# Mutating a minibinder against UPF0178 protein DDY78_11080

The target was UPF0178 protein DDY78_11080.

Target sequence: MLTIFIDADACPVKDEIYRVARRYGVRVAVVANAPLRTPPDPLVELVVRPGFGTADDWIAEQAGPADVVVTADIPLAARCLAKGARVLDAKGRPFTESAIGGALATRELMNDLRQSGAVTGGPAPLTPKDRSRFLSKLDEAVNAGRRSDGL

Starting binder sequence: SAEERKKRVARILLQYAKNISNELEKLLEQGIVNEQLVGKIVFPLRKVLYEAKKVIEELDDKELRRKLAEGIKRRERLVKKWERLKREAEARQ

The structures and binding effects described here, however plausible, were computed rather than measured.

## V48M

Val48, in the binder's second helix, rested against the target's Pro75. With V48M built into the binder, the target was predicted to find it a looser partner. The mutant could not be placed on the target with confidence, so the idea that methionine was too long for this spot remained a guess.

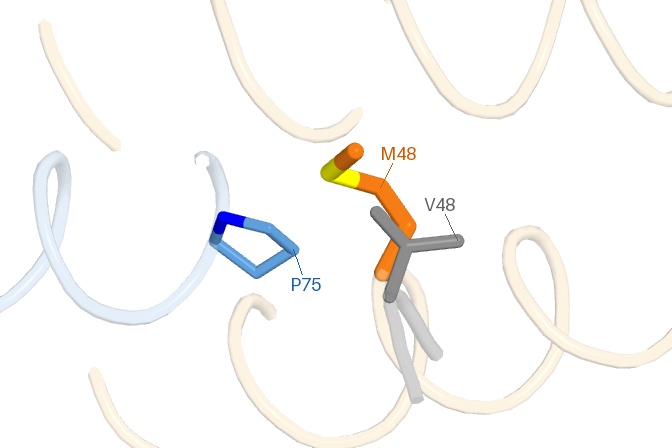
V48M beside target Pro75, with the old side chain in gray, the new one in orange and the target in blue. In every panel, a dashed line is a polar contact in that particular model; the description keeps to bonds found in a majority of the models.

## I20W

Ile20, in the binder's first helix, made a hydrophobic contact with target Leu109. For I20W, the model expected binding to fall. Again no reliable bound arrangement emerged. The bulky indole ring may not have fitted the space that isoleucine occupied.

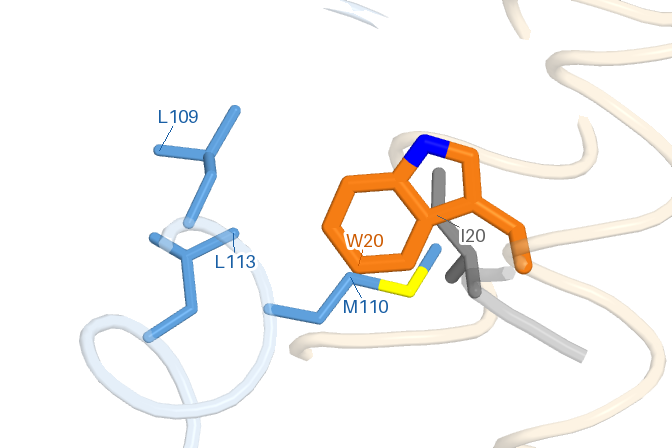
I20W with target Leu109, Met110 and Leu113.

## K6R

Lys6, in the first helix, only grazed target Ala82. K6R in the binder was predicted to leave binding as it was. Arginine remained just as peripheral, which probably explained the tolerance. Contacts shifted elsewhere, with binder Glu23 gaining a salt bridge to target Arg114, but without a net benefit, and the mutation was not kept.

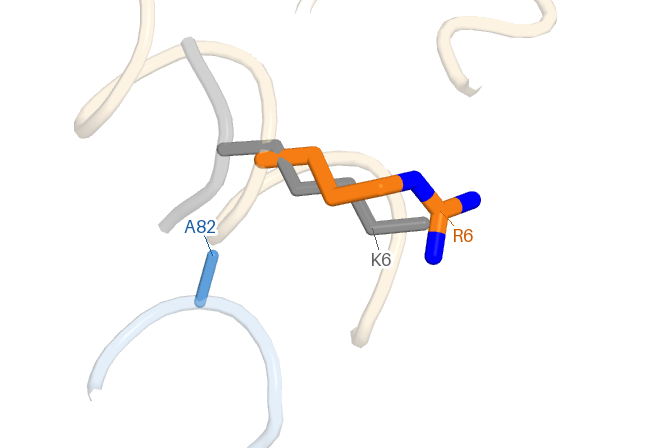
K6R near target Ala82.

## K86R

Lys86, in the binder's third helix, had no lasting contact with the target. Given K86R, the binder was expected to be an essentially unchanged partner. Arginine did not engage the target either, and the parent sequence, meaning the best design so far, remained the starting one.

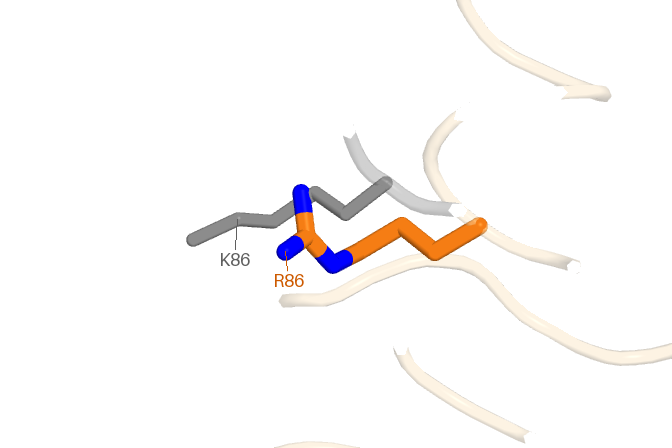
K86R, with no target residue near enough to be shown.

## K47R

Lys47, in the binder's second helix, lay against target Phe52 and formed salt bridges with target Asp56 and Asp73. For K47R, predicted binding fell. Arginine kept those partners, so its own contacts did not explain the loss. Binder Lys54 now sat near the like-charged target Arg79, a possible source of repulsion.

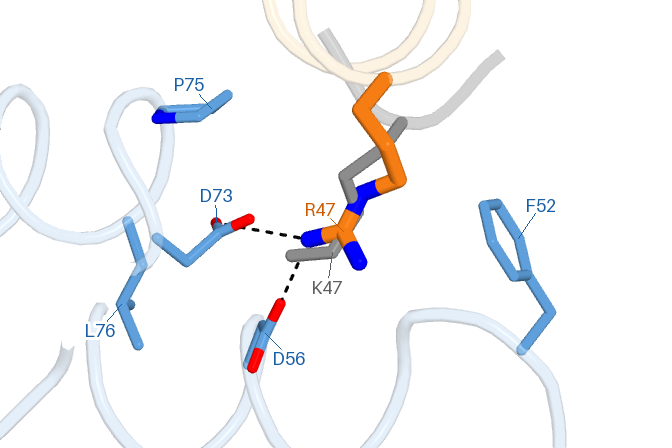
K47R among target Phe52, Asp56, Asp73, Pro75 and Leu76.

## E51A

Glu51, in the binder's second helix, touched target Asp56 and Pro75 and formed a salt bridge with target Arg79. Its negative charge also lay close to the target's Asp56, Asp57 and Asp73. E51A was predicted to strengthen binding greatly, and this mutant became the parent sequence.

Alanine nestled against target Pro75 and Arg79, and binder Val55 reached target Ala82, although binder Leu13 and Tyr50 gave up some packing. Placing a carboxylate among the aspartates had probably cost more than the salt bridge repaid. A charged residue has to be judged against all its neighbors.

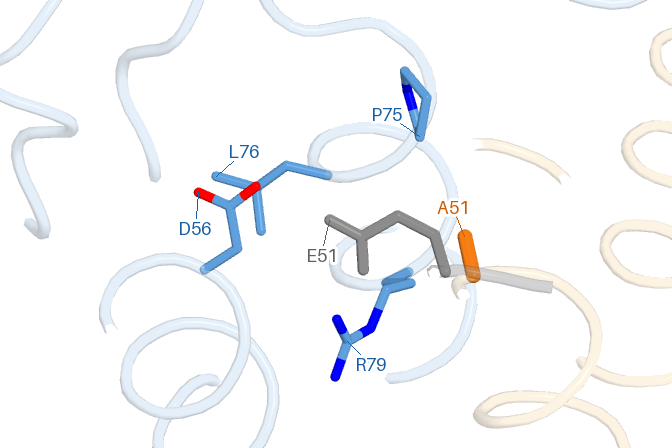
E51A with target Asp56, Pro75, Leu76 and Arg79.

## P44E

Pro44 sat within the binder's second helix, touching target Leu113. With P44E added, the target was predicted to find the binder a tighter partner, and the mutation joined E51A in the parent sequence.

Glutamate leaned on target Leu109, though it also came near the like-charged target Asp73. Binder Leu37 and Lys40 gained contact with target Leu113, and Lys40 formed a hydrogen bond to target Ser116. Proline lacks the backbone amide hydrogen that a regular helix uses, so removing it may have let this stretch settle against the target.

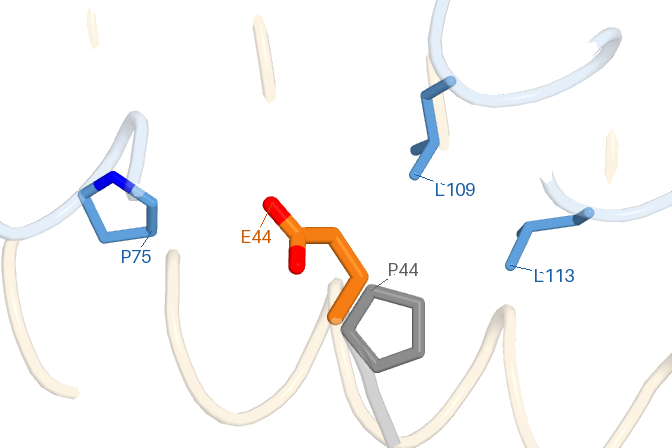
P44E with target Pro75, Leu109 and Leu113.

## K47R on the P44E/E51A parent

In this parent, binder Lys47 touched target Phe52 and paired with target Asp73. For K47R, the model now expected binding to hold, and lysine was retained. Arginine added contact with target Pro75 and a salt bridge to target Asp56, to no evident advantage. The earlier penalty thus seemed to depend on the surrounding sequence, although the comparison could not separate the influence of positions 44 and 51.

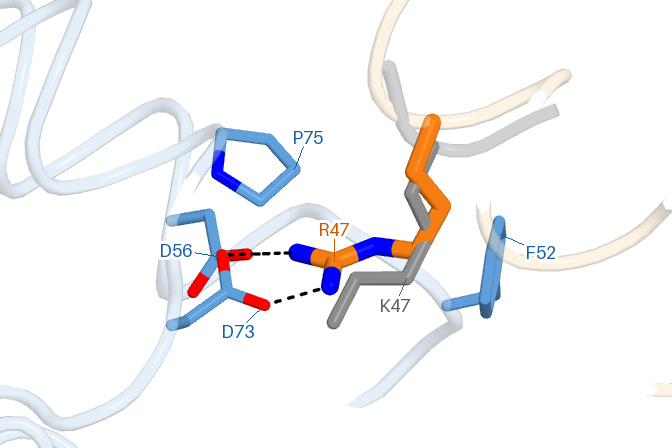
K47R with target Phe52, Asp56, Asp73 and Pro75.

## A51W

Binder Ala51 lay against target Pro75 and Arg79. A51W in the binder weakened predicted binding. Tryptophan kept both neighbors and reached target Gly53, but contacts changed far away. Binder Gln15, Tyr16 and Asn19 picked up contacts around target Ile100 and Gly101, while binder Arg5, Val9 and Ile41 each lost some packing. The large ring may have forced the binder to sit differently, suggesting that size mattered here as well as charge.

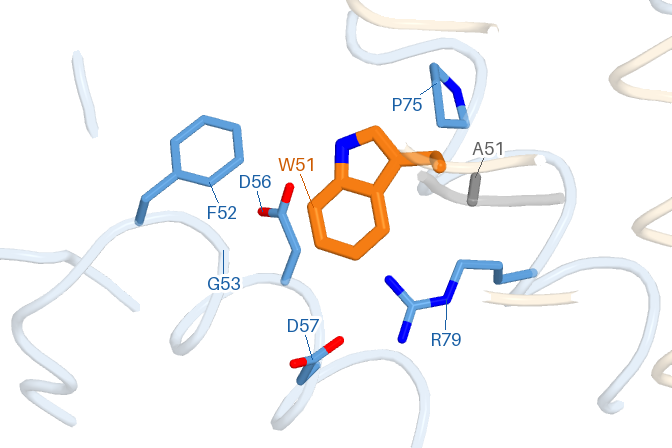
A51W among target Phe52, Gly53, Asp56, Asp57, Pro75 and Arg79.

## E44V

Binder Glu44 touched target Leu109 and lay near target Asp73. With E44V engineered in, the binder was expected to be much the same partner, so glutamate stayed. Valine contacted target Leu109 and Leu113 and carried no repelling charge. That such different side chains fared alike suggested that P44E had helped mainly by removing proline.

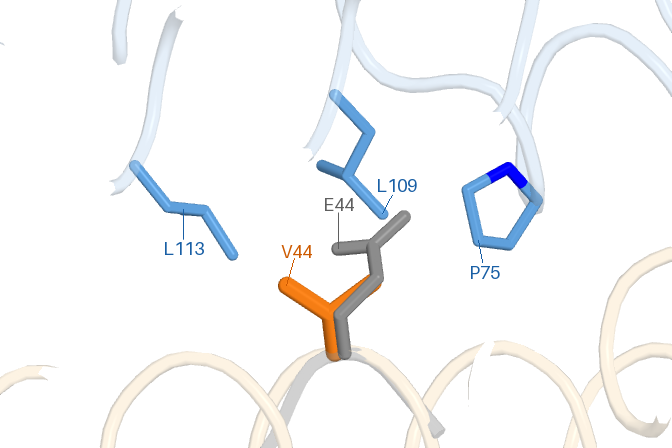
E44V with target Pro75, Leu109 and Leu113.

## I12A

Ile12, in the binder's first helix, pressed against target Glu97 and Ile100. For I12A, the model expected binding to rise, and the mutation was carried forward with P44E/E51A.

Alanine kept both contacts. Binder Gln15 now met target Gly101, binder Tyr16 met target Ile100, and binder Asn19 formed a hydrogen bond to the Gly101 backbone. A salt bridge between binder Glu58 and target Lys83 was lost. The smaller side chain plausibly let the first helix approach more closely. The same new contacts had appeared with A51W, however, so they did not by themselves guarantee a gain.

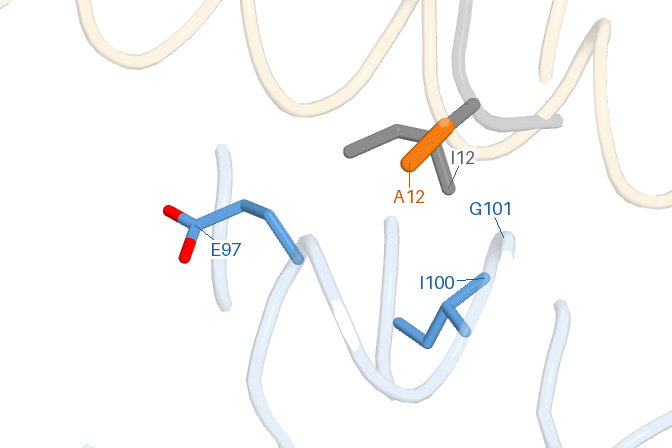
I12A with target Glu97, Ile100 and Gly101.

## K40M

Lys40, in the binder's second helix, lay along target Leu113 and hydrogen-bonded to target Ser116. K40M left predicted binding about where it was and was not adopted. Methionine kept the Leu113 contact without the hydrogen bond, and binder Ile41 lost touch with that leucine. The bond to Ser116 therefore seemed dispensable.

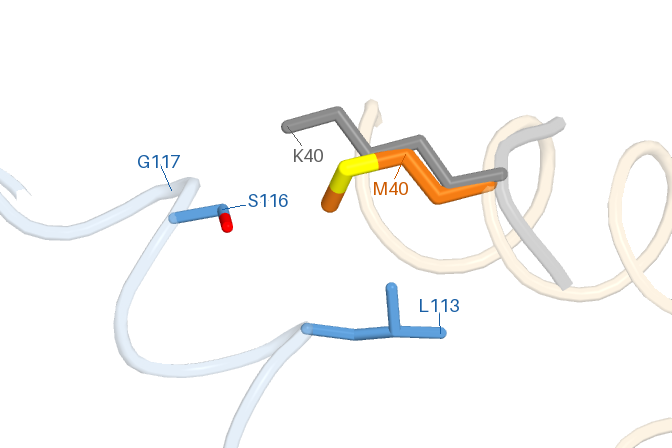
K40M with target Leu113, Ser116 and Gly117.

## V55Y

Val55, in the binder's second helix, sat against target Arg79 and Ala82. With V55Y in place, the target was predicted to find the binder a far looser partner.

Tyrosine touched only Ala82. Binder Glu44 and Lys47 lost contact with target Pro75, and binder Ala12 with target Glu97, while binder Val48 and Tyr50 gained some packing. The aromatic ring was probably too large for the gap between binder and target helices, disturbing the fit well beyond its own position.

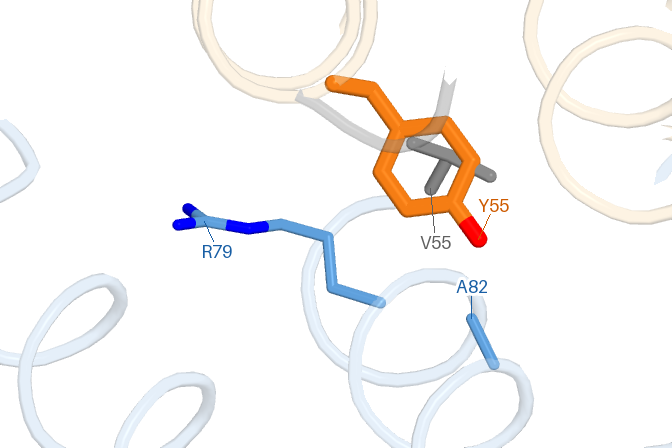
V55Y with target Arg79 and Ala82.

## L37D

Leu37, early in the binder's second helix, touched target Leu113. For L37D, binding was expected to hold, and the parent sequence stayed as it was. Aspartate merely brushed Leu113, while binder Asn19 gained a hydrogen bond to the backbone of target Gly102. Position 37 probably lay at the rim of the interface, where a charge could remain in water.

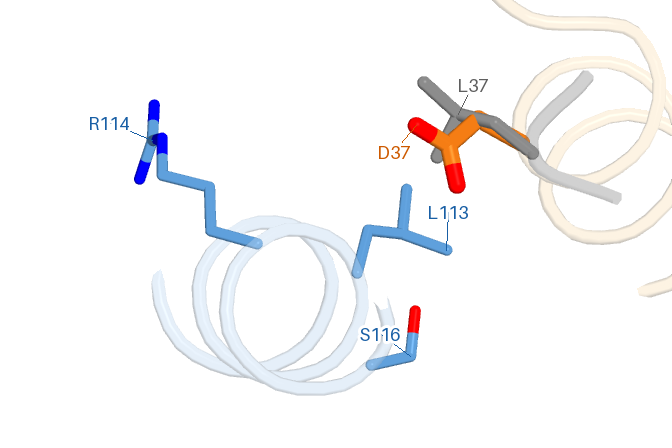
L37D with target Leu113, Arg114 and Ser116.

## A51E

Binder Ala51 still rested on target Pro75 and Arg79. A51E, which restored the starting residue, was predicted to weaken binding. Glutamate regained its salt bridge to Arg79, but also its closeness to target Asp56, Asp57 and Asp73. The result supported the inference that this acidic patch disfavored another negative charge, even with I12A/P44E present.

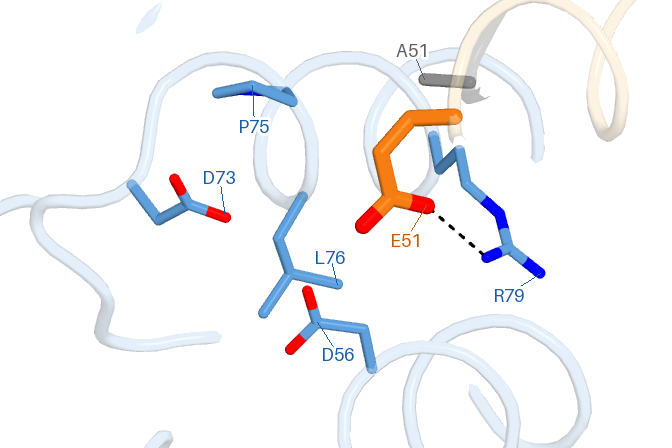
A51E with target Asp56, Asp73, Pro75, Leu76 and Arg79.

## I12A/P44E/E51A

The best design overall carried I12A/P44E/E51A. It was predicted to bind far better than the starting sequence, and its interface was modelled with confidence.

Final binder sequence: SAEERKKRVARALLQYAKNISNELEKLLEQGIVNEQLVGKIVFELRKVLYAAKKVIEELDDKELRRKLAEGIKRRERLVKKWERLKREAEARQ

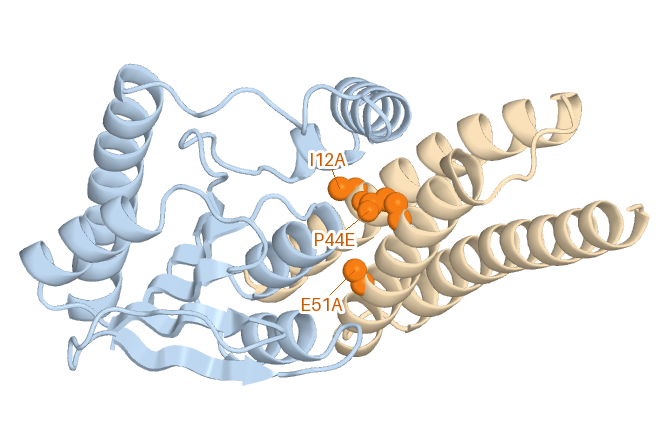
The final complex, with the target in pale blue, the binder in pale orange and the side chains of I12A/P44E/E51A as orange spheres.

## What the predictions favored for this target

The binder's first two helices carried the modelled interface. On the first, Arg5 hydrogen-bonded to the backbone of target Leu81 and Ala82, and Asn19 to that of target Gly101. Binder Val9, Leu13, Tyr16 and Ile20 covered a hydrophobic surface that included target Ala78, Ile100 and Leu109. On the second helix, Lys47 paired with target Asp73, and Tyr50 hydrogen-bonded to target Asp57.

The predictions favored small side chains where the helices seemed to approach the target closely: above all an uncharged alanine at binder position 51, along with alanine at 12 and a compact valine at 55. At 44 they favored replacing proline, with glutamate and valine serving about equally. Lysine was the safer choice at 47, while positions 6, 37, 40 and 86 tolerated the mutations tried.

They argued against a negative charge at binder position 51, even one offering a salt bridge, and against the bulkier side chains tried at 20, 48, 51 and especially 55.